# Mutations in a minibinder against an Opitutae DUF3347 protein

The target was a DUF3347 domain-containing protein from Opitutae.

Target sequence: MKNILHLALGLLLSVSALQAHSDAFKPAFVDTLVDPYLTIQKGLASDDLEAAQAGAAAFLKAMKHAPHEGGAHEEAMDLSKPAKTISGTEAIKVARTAFLDLSRQMTSLVQHVGTTVDTPLYTAFCPMAFDNKGGQWIQSDKKVSNPYYGSMMLRCGSIKEKIAGSEGHSDHSGHGNMSMKKDDHSGHSH

Starting binder: QLTEEEKNKLFAKYMKQMMEVVKKGLMTEEMVKDFFEGDMGNFNPEQKKMAKEYKKKFKKYFASQ

All structures and binding outcomes were predicted by computation, not measured.

## 1. Positions 39 and 42

With D to S at position 39 and N to L at position 42, the binder gained predicted affinity. In its second helix, D39 had hydrogen-bonded to the backbone of target L154 and R155, whereas S39 only grazed R155. Position 42 remained marginal. These contacts did not explain the gain. The variant became the parent.

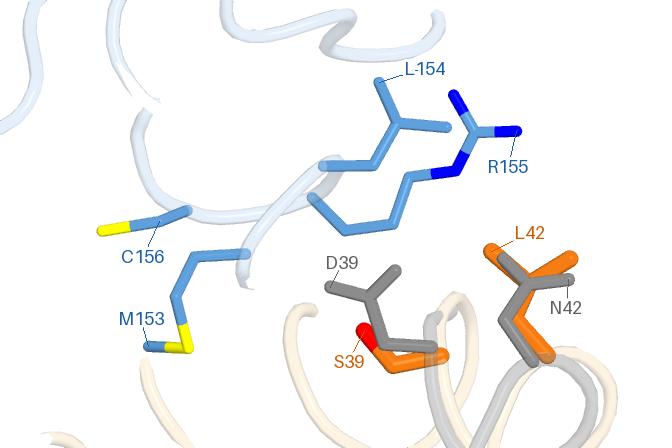
D to S at position 39 and N to L at position 42 beside target M153 to C156, with old side chains gray, new ones orange and target residues blue. Here and below, any dashes link polar atoms that lie close in one sampled model; the text follows the consensus of the predictions, so the two can differ.

## 2. Positions 15 and 35

Versus the parent, the variant with M to S at position 15 and F to L at position 35 was predicted to bind about equally well. S15, in the first helix, largely released target M153, but L35 retained the packing against target M153, R155 and C156, suggesting that an aromatic ring was dispensable. The parent was kept.

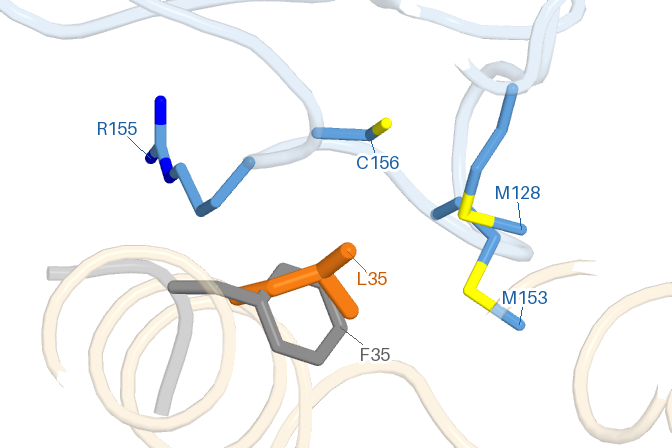
F to L at position 35, with target M128, M153, R155 and C156.

## 3. Positions 26 and 42

L to K at position 26 with L to N at position 42 had essentially no effect on modelled binding. Loop residue 26 still only brushed target P127, and N42 lost faint contacts with target L154 and R155. Neither mutation was retained.

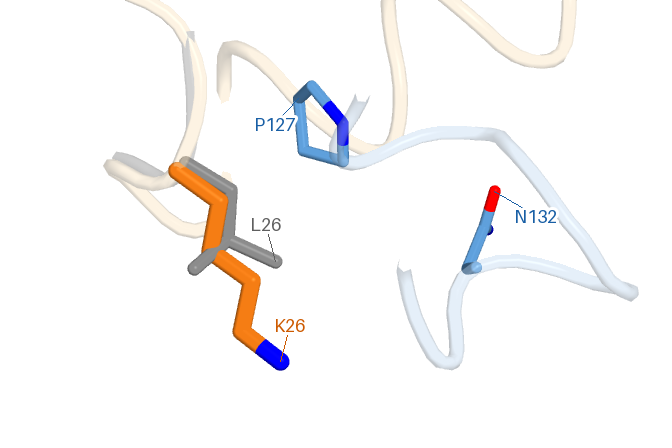
L to K at position 26, near target P127 and N132.

## 4. Positions 7, 31 and 39

The variant with K to R at position 7, M to D at position 31 and S to N at position 39 was a worse predicted binder than the parent. R7 gained a hydrogen bond to target S151, and N39 one to the target R155 backbone. However, D31 lost methionine's packing against target P127, G157 and S158, plausibly because a short, charged side chain suited that patch poorly.

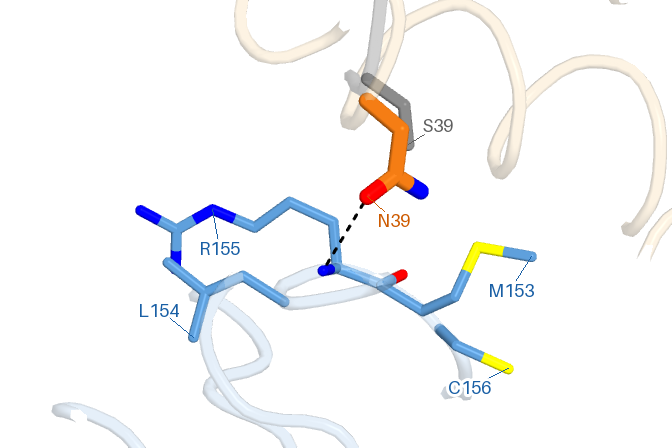
S to N at position 39 beside target M153 to C156, with the old binder superimposed on the new pose.

## 5. Positions 26, 31 and 39

Introduced together, L to K at position 26, M to V at position 31 and S to D at position 39 were a large setback for predicted binding. The shorter V31 lost target P127 and scarcely reached G157 and S158, while K26 and D39 stayed peripheral. Lost packing at position 31 was again a likely, though unisolated, cause.

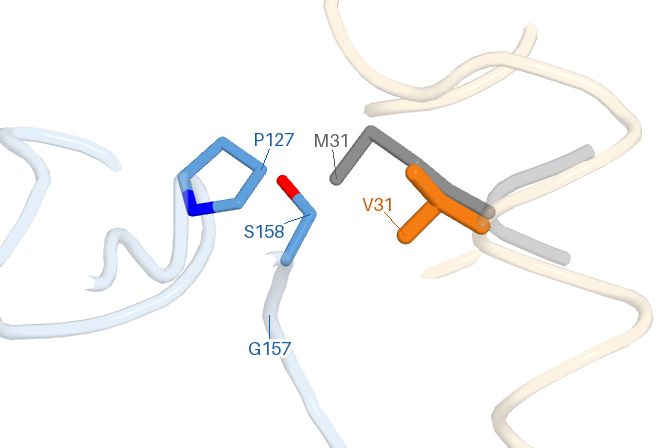
M to V at position 31, with target P127, G157 and S158.

## 6. Positions 11, 20 and 38

For the binder carrying F to I at position 11, E to L at position 20 and G to A at position 38, computed association was disfavored relative to the parent. I11 and A38 gained packing against target M152 and R155, respectively. L20 lost a slight contact with target N132, and binder M15 left target M153. No single cause stood out.

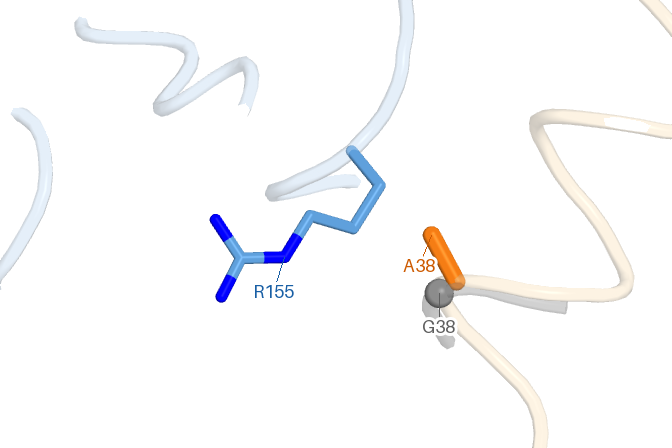
G to A at position 38, beside target R155.

## 7. Positions 35 and 42

With F to P at position 35 and L to A at position 42, the binder lost much predicted affinity. P35 gave up target M153 and only skimmed R155 and C156, while A42 made no lasting contact. Proline lacks a backbone amide hydrogen and may also have destabilized the second helix.

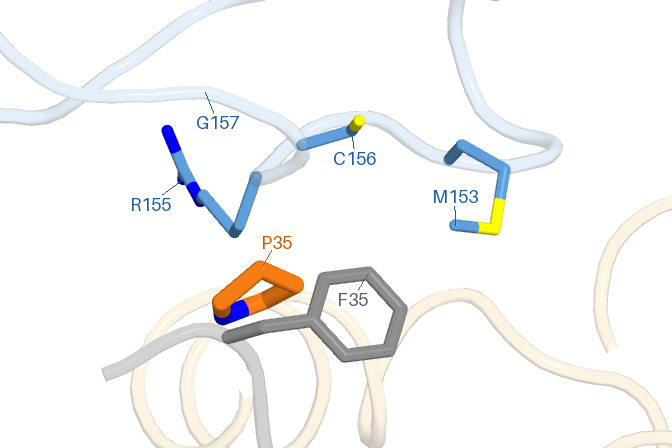
F to P at position 35, with target M153, R155, C156 and G157.

## 8. Positions 3, 39 and 55

Versus the parent, still variant 1, the design with T to S at position 3, S to Q at position 39 and K to Q at position 55 was predicted to be the stronger binder. Q39 hydrogen-bonded to the backbone of target S151, L154 and R155 and lay against M153 and R155. Binder K7, F11 and L42 gained packing with target M152, M153 and L154, respectively.

Positions 3 and 55 remained off the interface, so Q39 was the likeliest contributor, although it was not tested alone. Glutamine reaches farther than serine, and its amide can both donate and accept hydrogen bonds along an exposed loop backbone. This variant became the parent.

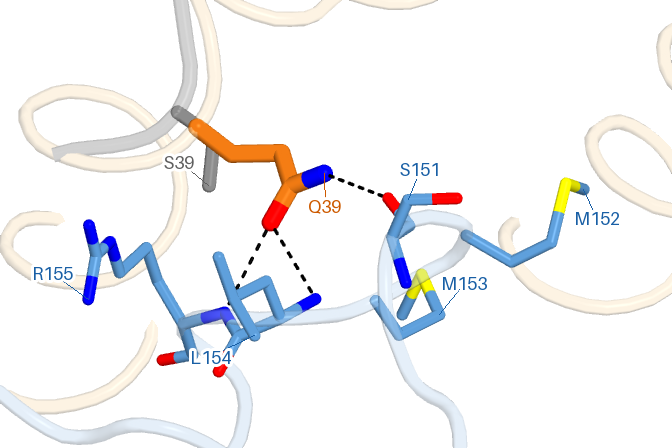
S to Q at position 39, with target S151 to R155.

## 9. Positions 17, 35 and 39

Combining Q to L at position 17, F to Y at position 35 and Q to L at position 39 was strongly unfavorable for predicted binding. No reliable pose emerged, leaving the new contacts unknown. Leucine side chains could not, however, reproduce the hydrogen bonds of Q39, or those from Q17 to target M128 and N132.

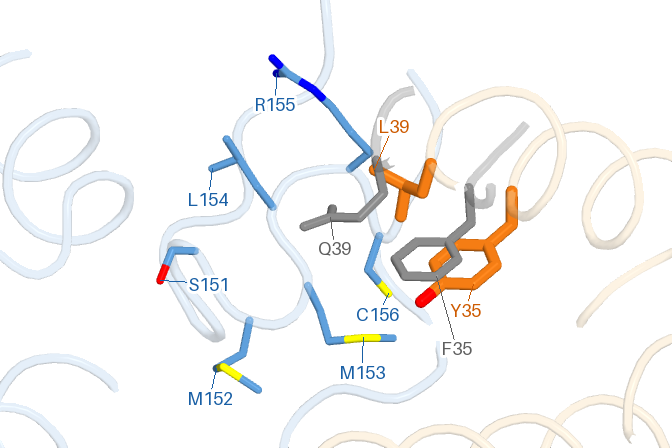
Q to L at position 39 and F to Y at position 35, with target S151 to C156.

## 10. Positions 41 and 54

The variant with G to P at position 41 and Y to W at position 54 was computed to be about as good a binder as the parent. Neither site, in the second and third helices respectively, engaged the target steadily before or after. The parent was kept.

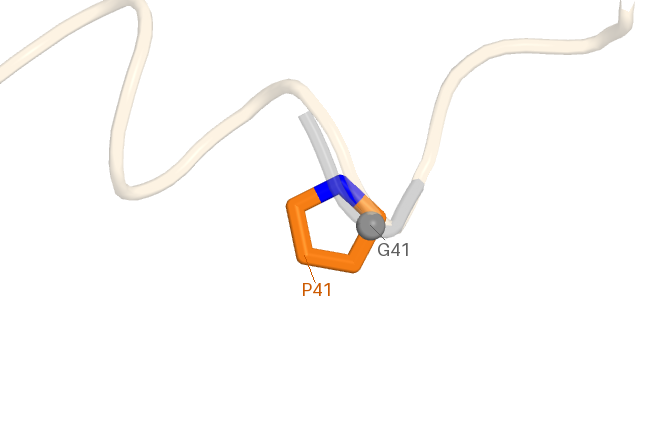
G to P at position 41, with no target residue near enough to draw.

## 11. Positions 11 and 35

Introduced into the parent, F to Y at position 11 and F to W at position 35 were a major setback for modelled binding. Y11 added contact with target M152, and W35 kept phenylalanine's partners. Elsewhere, binder M15 lost its packing with target M153, as did binder Q17 with target M128 and N132. The bulkier side chains may have displaced the first helix.

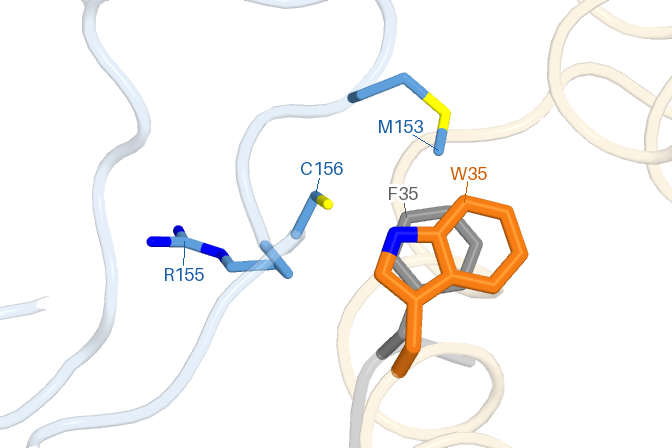
F to W at position 35, with target M153, R155 and C156.

## 12. Positions 18, 26 and 27

For the binder carrying M to R at position 18, L to M at position 26 and M to V at position 27, predicted association was heavily disfavored relative to the parent. The complex could not be modelled with confidence. M18 had rested against target M128, and M27 against target P127, so adding charge and shortening a side chain may have disrupted this nonpolar patch.

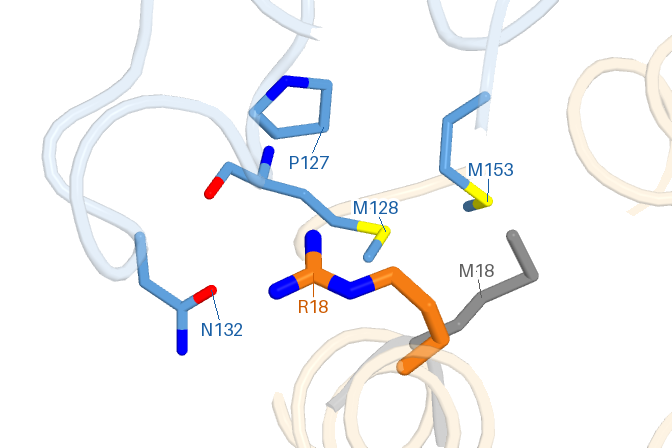
M to R at position 18, overlaid on the parent's pose, with target P127, M128, N132 and M153.

## 13. Positions 11, 35 and 39

With F to Q at position 11, F to L at position 35 and Q to E at position 39, predicted affinity fell sharply. The polar Q11 lost target M153. E39 kept backbone hydrogen bonds to target L154 and R155 but not S151, consistent with a carboxylate's inability to donate one. L35 kept its contacts and had been tolerated in variant 2, which pointed toward the other two mutations.

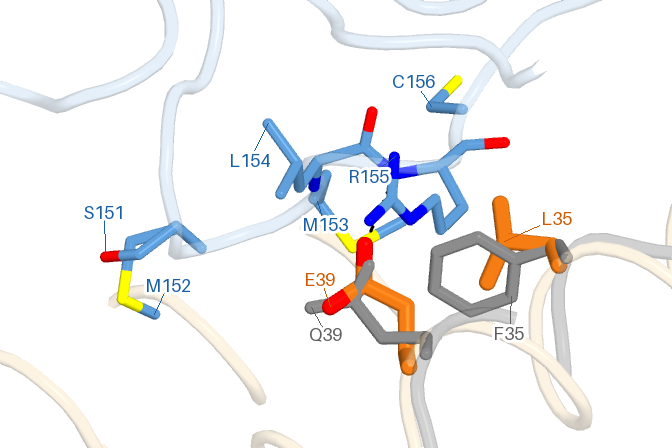
Q to E at position 39 and F to L at position 35, with target S151 to C156.

## 14. Positions 26, 27 and 39

Versus the parent, the variant with L to F at position 26, M to F at position 27 and Q to Y at position 39 was expected to bind far more weakly. The binder's loop added packing against target F125, P127 and M128. However, Y39 formed none of glutamine's hydrogen bonds, and binder K7, L10 and F11 lost packing at target M152 and M153. These losses apparently outweighed the additions.

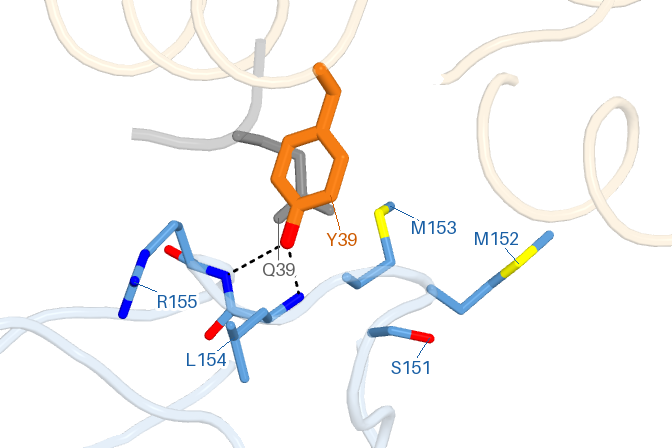
Q to Y at position 39, with target S151 to R155.

## 15. Positions 26, 39 and 42

Together, L to A at position 26, Q to K at position 39 and L to H at position 42 were highly unfavorable for computed binding. A26 remained peripheral, K39 lay against target R155 without the backbone hydrogen bonds, and H42 lost target L154. The second helix had probably loosened its hold on this loop.

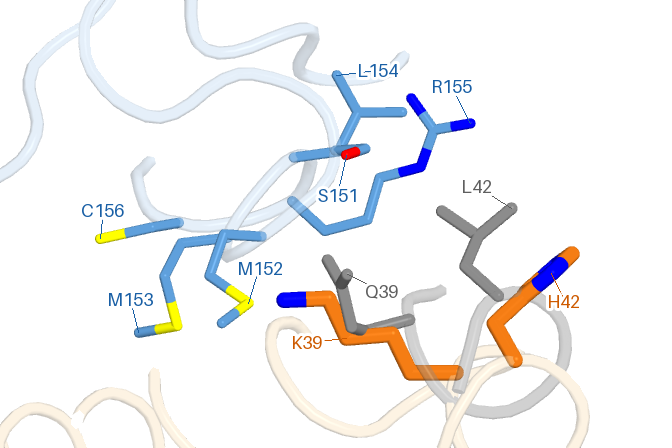
Q to K at position 39 and L to H at position 42, with target S151 to C156.

## Final design and target preferences

Variant 8 was the best overall, with far better predicted binding than the starting design and a confidently modelled interface. Its net mutations were T to S at position 3, D to Q at position 39, N to L at position 42 and K to Q at position 55.

Final binder: QLSEEEKNKLFAKYMKQMMEVVKKGLMTEEMVKDFFEGQMGLFNPEQKKMAKEYQKKFKKYFASQ

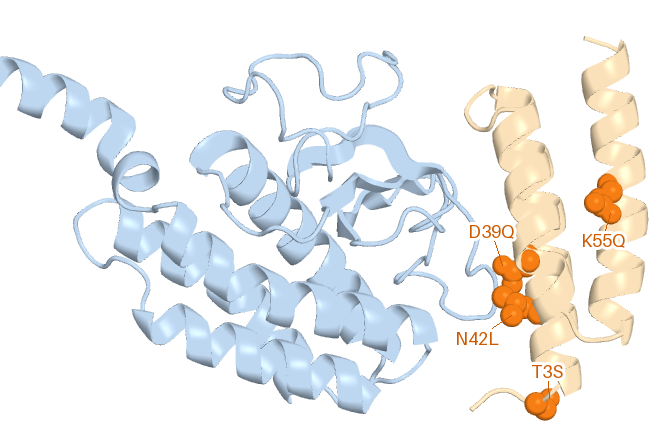
The final complex, with the target pale blue, the binder pale orange and side chains that differ from the start as orange spheres.

The predictions favored nonpolar coverage of two target loops. Binder M18, V21, M27 and M31 covered target P127 and M128, while binder L10, F11, Y14 and F35 surrounded target M152 and M153. Methionine appeared preferable at position 31, and phenylalanine or leucine at 35. At position 39 they favored glutamine, a long, neutral side chain able to bond with the target backbone, with binder L42 nearby on target L154. The packing of binder M15 and the hydrogen bonds of Q17 seemed less essential, since variant 2 lost both without evident cost.

The predictions disfavored designs with aspartate or valine at 31; proline, tyrosine or tryptophan at 35; arginine at 18; or replacements for F11 or Q39, although each was tested only alongside other mutations.